# Design review: an antibody Fv against 4-hydroxy-4-methyl-2-oxoglutarate aldolase

The target is 4-hydroxy-4-methyl-2-oxoglutarate aldolase: MGSEKFPAPVADLCDANASLILTGELRILDPVFQPYGQCRSFSGRVVTMRVLEHNAGLRALLEAPGEGRVLLLDGGGSKRCALIGGTLAEVARRSGWAGAVVNGCVRDVDDVNGCAIGVRALASNPRKPGKRGATEMHVDVDVGGAVVRDGEWLYTDSDGIIVCDREIYG

The starting Fv, with heavy (H:) and light (L:) chains each numbered sequentially: VH: EVQLVQSGAEVKKPGSSVKVSCKASGGTLSSNAISWVRQAPGQGLEWMGGIYALIGYTNYAQKFQGRVTITADESTSTAYMELSSLRSEDTAVYYCARSGLLEIYLESWGQGTLVTVSS VL: NFMLTQPHSVSESPGKTVTISCTRSSGPISSRIVYWYQQRPGSAPTTVIYRGDKLASGVPDRFSGSIDSSSNSASLTISGLKTEDEADYYCQSYDSSTSNWVFGGGTKLTVL

All structures and binding changes here come from a model's prediction for each variant, and none is measured.

## 1. H:L54→I in CDR-H2

For the H:L54→I variant, predicted affinity for the target rises relative to the starting design. Leucine and isoleucine both rest against A60, in a target helix, so the position keeps its hydrophobic partner. Elsewhere, H:L102 gains a backbone hydrogen bond to target R69, while H:Y52 loses contact with target M137 and H:L101 with A60.

The branched isoleucine may let the loops settle differently, but the local contact does not explain the gain. This variant becomes the running best.

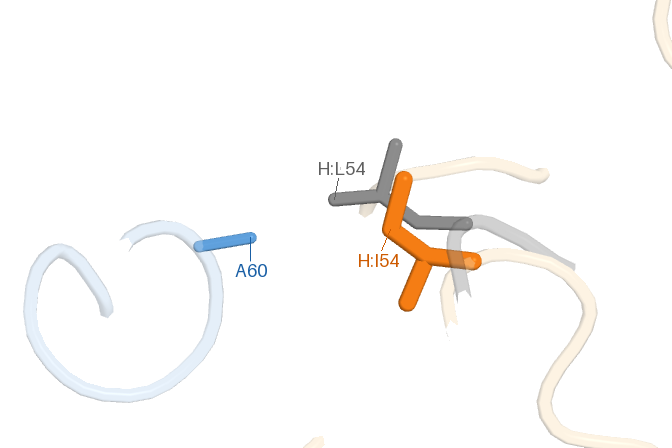
H:L54→I beside target A60, with the old side chain in gray, the new one in orange and the target in blue. Here and below, any dashes link polar atoms that lie close in one sampled model; the text counts only contacts that most of the models share.

## 2. H:I104→P in CDR-H3

The H:I104→P variant is predicted to bind less strongly than the running best. Isoleucine lies against target H138, whereas proline only grazes H138 and D150. The backbone hydrogen bond from H:L102 to target R69 also disappears.

Proline restricts the backbone and has no amide hydrogen, so it may distort the loop as well as covering the histidine poorly. H:I104 stays.

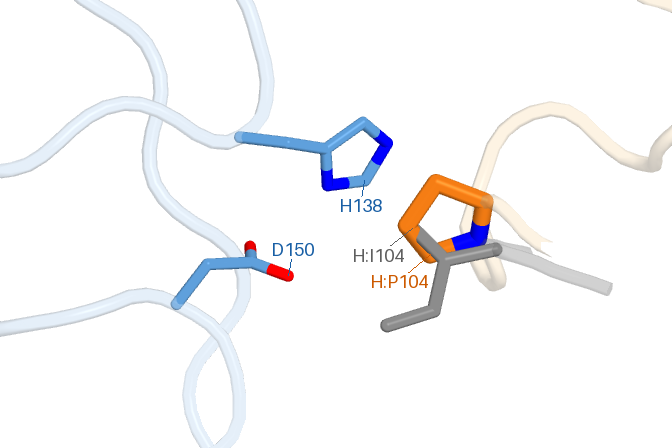
H:I104→P with target H138 and D150.

## 3. H:Y52→I in CDR-H2

Given H:Y52→I, the model expects essentially unaltered binding. The tyrosine contacts target H138, and the isoleucine contacts neighboring M137 instead. H:Y57 gains a hydrogen bond to the M137 backbone, but CDR-H3 gives up the backbone hydrogen bonds from H:L101 to H138 and from H:L102 to target R69.

The gains and losses appear to offset each other, and the substitution is not carried forward.

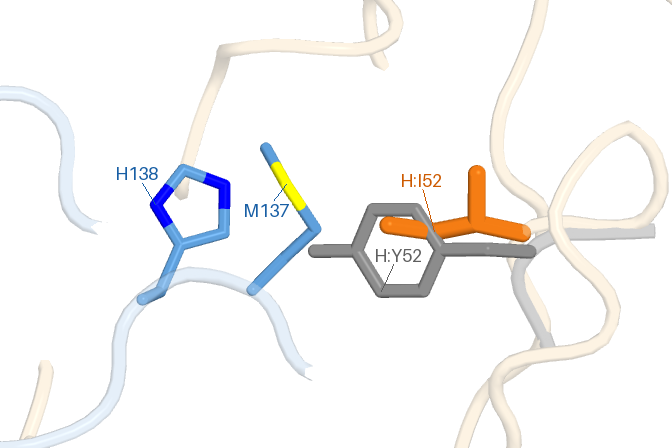
H:Y52→I next to target M137 and H138.

## 4. H:L102→S in CDR-H3

When H:L102→S is introduced, the modelled complex is weaker. Leucine sits among target A64, R69 and W97. Serine keeps the W97 contact and the backbone hydrogen bond to R69, and adds another hydrogen bond to that arginine, but it no longer reaches A64.

Nearby, H:I55 loses target G57 and H:Y57 loses target E136 and M137, although H:Y52 and H:L101 recover the contacts lost in round 1. This site seems to value nonpolar bulk above an extra hydrogen bond. Leucine is retained.

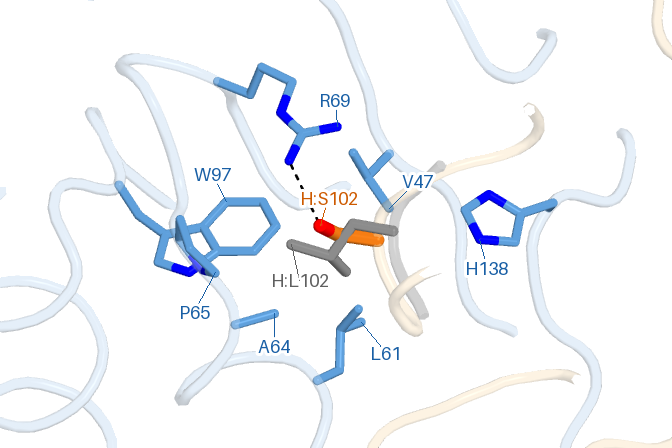
H:L102→S among target residues including L61, A64, R69 and W97.

## 5. L:S96→Y in CDR-L3

Modelling L:S96→Y suggests much poorer binding to the target. Serine fits against target V139 and holds D140 through both a backbone-to-backbone hydrogen bond and a further hydrogen bond. Tyrosine abandons all of these, lying against target H138 and D150 and bonding to the D150 backbone. L:R32 also gains a bond to that backbone, while H:L102 loses its bond to target R69.

The ring is probably too large to let CDR-L3 pair closely with the target loop, and its new contacts do not compensate. The running best is unchanged.

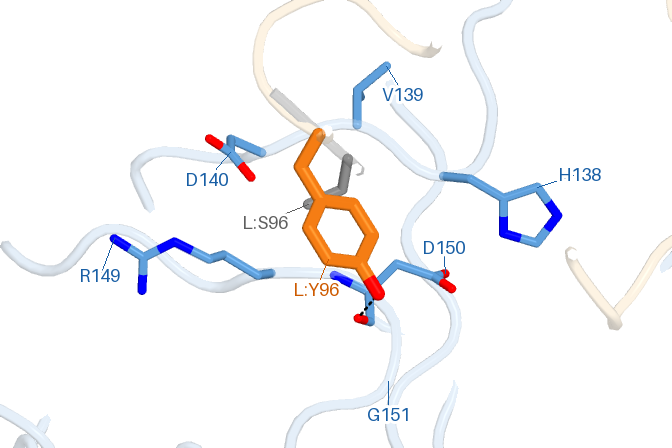
L:S96→Y with target residues including H138, V139, D140 and D150.

## 6. L:S96→M in CDR-L3

For the L:S96→M variant, computed affinity falls far below that of the running best. Methionine touches target D140 and D150 but makes neither of serine's hydrogen bonds and leaves V139. L:Y94 also loses its hydrogen bond to the target H138 backbone, while H:Y52 regains target M137.

A flexible side chain thus fares badly here, as the aromatic one does, which points to a need for serine's small size, its hydroxyl or both. L:S96 stays.

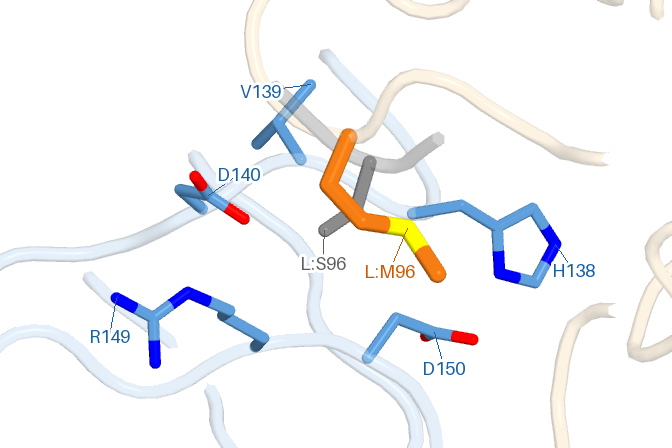
L:S96→M near target H138, V139, D140, R149 and D150.

## 7. H:I55→F in CDR-H2

The H:I55→F variant is predicted to bind more strongly. Phenylalanine keeps isoleucine's contacts with target G57, T135 and M137 and extends to M49, on a target strand. H:Y52 also returns to M137.

Methionine side chains pair well with aromatic rings, and the larger residue plausibly fills space between M49 and M137 that isoleucine leaves open. The substitution joins H:L54→I in the running best.

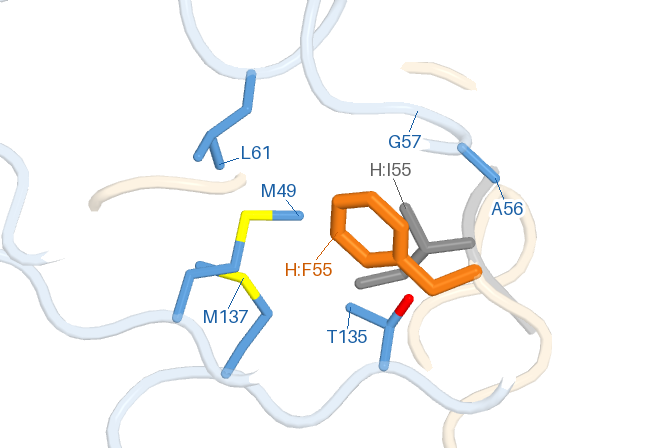
H:I55→F among target residues including M49, G57, T135 and M137.

## 8. H:L101→G in CDR-H3

Given H:L101→G, the model expects greatly diminished binding. In the running best, this leucine leans on the helix residue L61 of the target, and its backbone forms a hydrogen bond with target H138. The glycine variant cannot be placed reliably on the target, so its contacts are unknown.

Removing the side chain may both cost hydrophobic packing and loosen CDR-H3, though no dependable structure confirms this. H:L101 is kept.

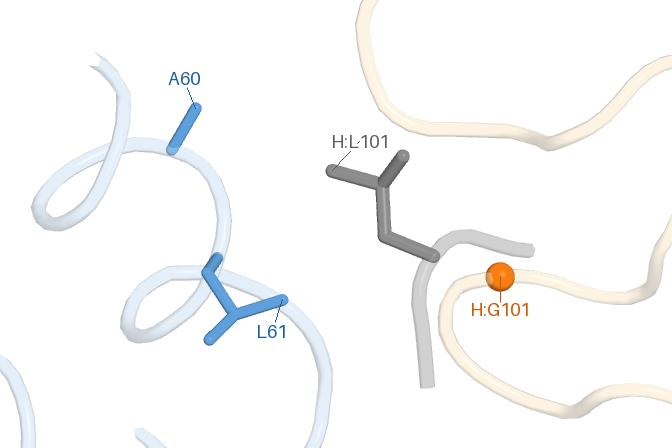
H:L101→G laid onto the earlier design's pose, with target A60 and L61.

## 9. L:S30→T in CDR-L1

When L:S30→T is introduced, the predicted complex is about as tight as before. Serine only brushes target R166, and threonine makes similarly marginal contact with D165 and R166.

The added methyl group appears to find little to bury against at this edge of the interface. The substitution is not adopted.

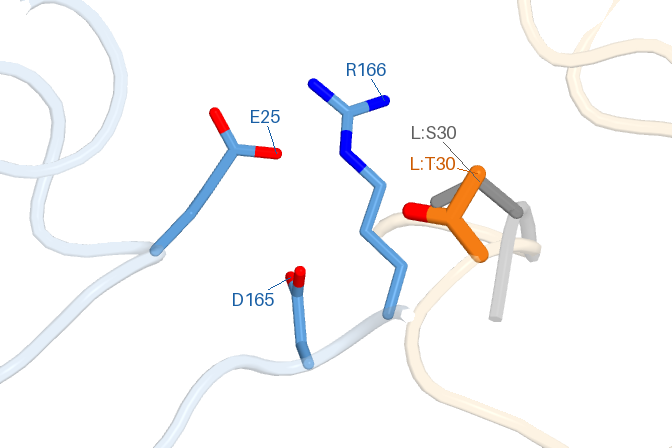
L:S30→T with target E25, D165 and R166.

## 10. L:S30→Q in CDR-L1

Modelling L:S30→Q suggests roughly unchanged binding. Glutamine is longer than serine and could in principle form hydrogen bonds with charged neighbors. Yet where serine skims target R166, glutamine merely skims D165 and R166.

Extra reach seems to offer little here, perhaps because the side chain remains largely in solvent. The running best keeps serine.

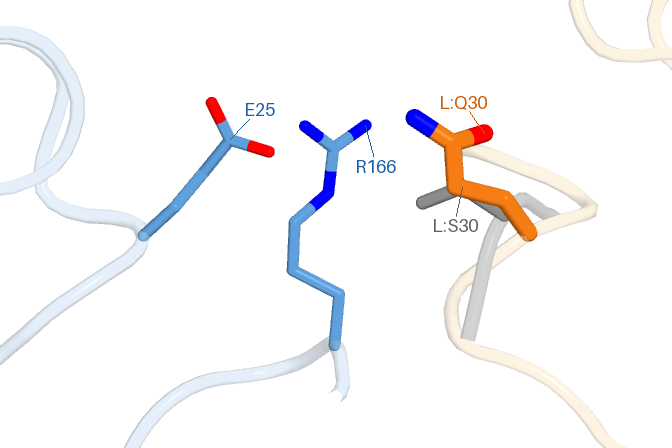
L:S30→Q near target E25 and R166.

## 11. H:Y57→I in CDR-H2

For the H:Y57→I variant, predicted affinity stays about level with the running best. Tyrosine lies along target T135, E136 and M137, and isoleucine retains only T135 and E136. H:Y52 also comes away from target M137 and H138, and L:S96 loses its backbone pairing with target D140.

The contacts do not explain why these losses cost so little, but the aromatic ring appears dispensable. With no gain from replacing it, H:Y57 stays.

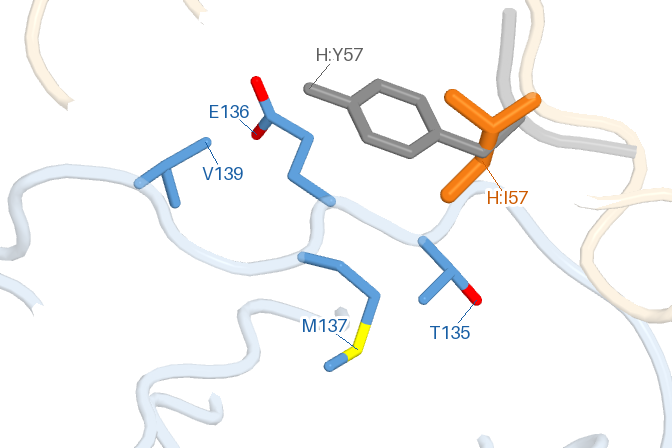
H:Y57→I alongside target T135, E136, M137 and V139.

## 12. L:S30→G in CDR-L1

The L:S30→G variant is expected to bind about as strongly as the running best. Serine's faint contact with target R166 gives way to equally faint contacts with D165 and R166.

Together with the threonine and glutamine results, this suggests that the side chain contributes little to the interface. Glycine is not carried forward.

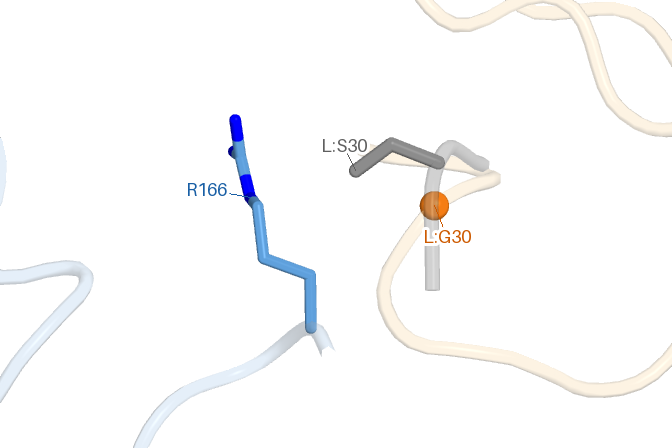
L:S30→G beside target R166.

## 13. H:I104→T in CDR-H3

Given H:I104→T, the model expects improved binding. Threonine sits against target H138 just as isoleucine does, and no change in contacts accounts for the gain.

One reading is that threonine preserves the β-branched shape, which proline lacks, while its smaller, more polar side chain better suits the surroundings of target H138 and D150. The substitution enters the running best.

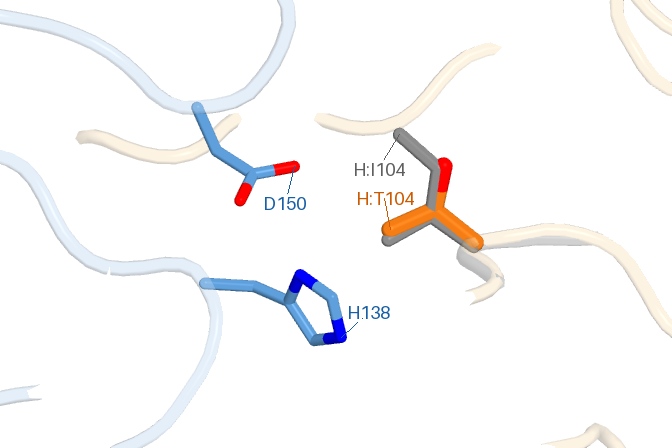
H:I104→T with target H138 and D150.

## 14. H:T104→N in CDR-H3

When H:T104→N is introduced, the modelled complex is weaker. Asparagine keeps threonine's contact with target H138 and adds a hydrogen bond to target D150, so the contacts alone do not explain the decline.

The new bond may not repay the cost of stripping water from the amide, or the loop may prefer a β-branched residue. H:T104 is retained.

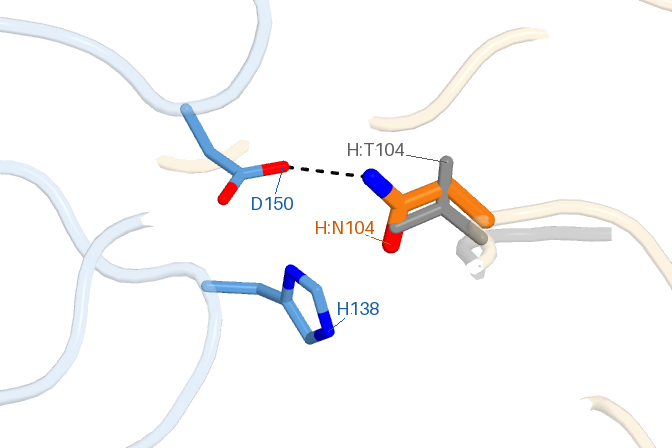
H:T104→N with target H138 and D150.

## The best design

The best design of the series carries H:L54→I, H:I55→F and H:I104→T. It is predicted to bind far more strongly than the starting Fv, and its interface is modelled with confidence.

Its sequence: VH: EVQLVQSGAEVKKPGSSVKVSCKASGGTLSSNAISWVRQAPGQGLEWMGGIYAIFGYTNYAQKFQGRVTITADESTSTAYMELSSLRSEDTAVYYCARSGLLETYLESWGQGTLVTVSS VL: NFMLTQPHSVSESPGKTVTISCTRSSGPISSRIVYWYQQRPGSAPTTVIYRGDKLASGVPDRFSGSIDSSSNSASLTISGLKTEDEADYYCQSYDSSTSNWVFGGGTKLTVL

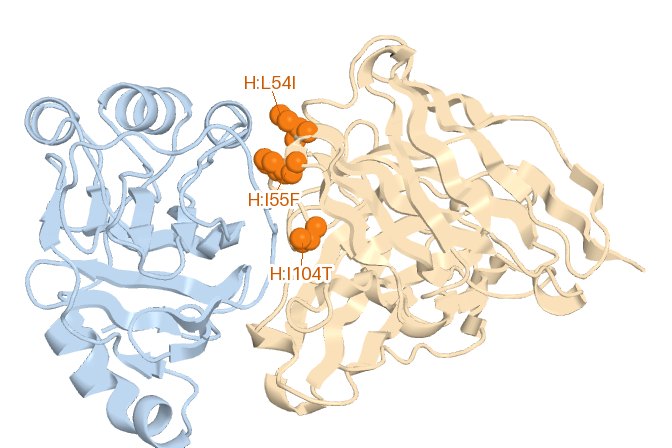
The whole final complex, with the target in pale blue, the binder in pale orange and the side chains that differ from the start as orange spheres.

## What this target wants from a binder

The predictions favor a binder that covers the target surface from G57 to A64 with hydrophobic side chains while holding the target loop from T135 to D140 through packing and hydrogen bonds. In CDR-H2, they prefer isoleucine to leucine at H:54, and an aromatic ring at H:55 that reaches target M49 and M137. In CDR-H3, they favor leucine at H:101 against target L61, leucine at H:102 against target A64, R69 and W97, and a small, branched threonine at H:104 beside target H138.

On the light chain, the most sensitive position tested is L:96, where a small serine allows close hydrogen bonding with target D140. The final model also has L:Y94 bonded to the target H138 backbone, and salt bridges from H:E103 to target R69 and from L:R51 to target E67, although no round tests those positions. L:30 tolerates every replacement tried, and H:52 and H:57 each accept isoleucine without benefit.

The predictions argue most strongly against bulky residues at L:96 and glycine at H:101, and also against serine at H:102 and proline or asparagine at H:104. Several of these variants gain a hydrogen bond and still lose ground, so the predictions favor preserving side-chain fit over adding polar contacts.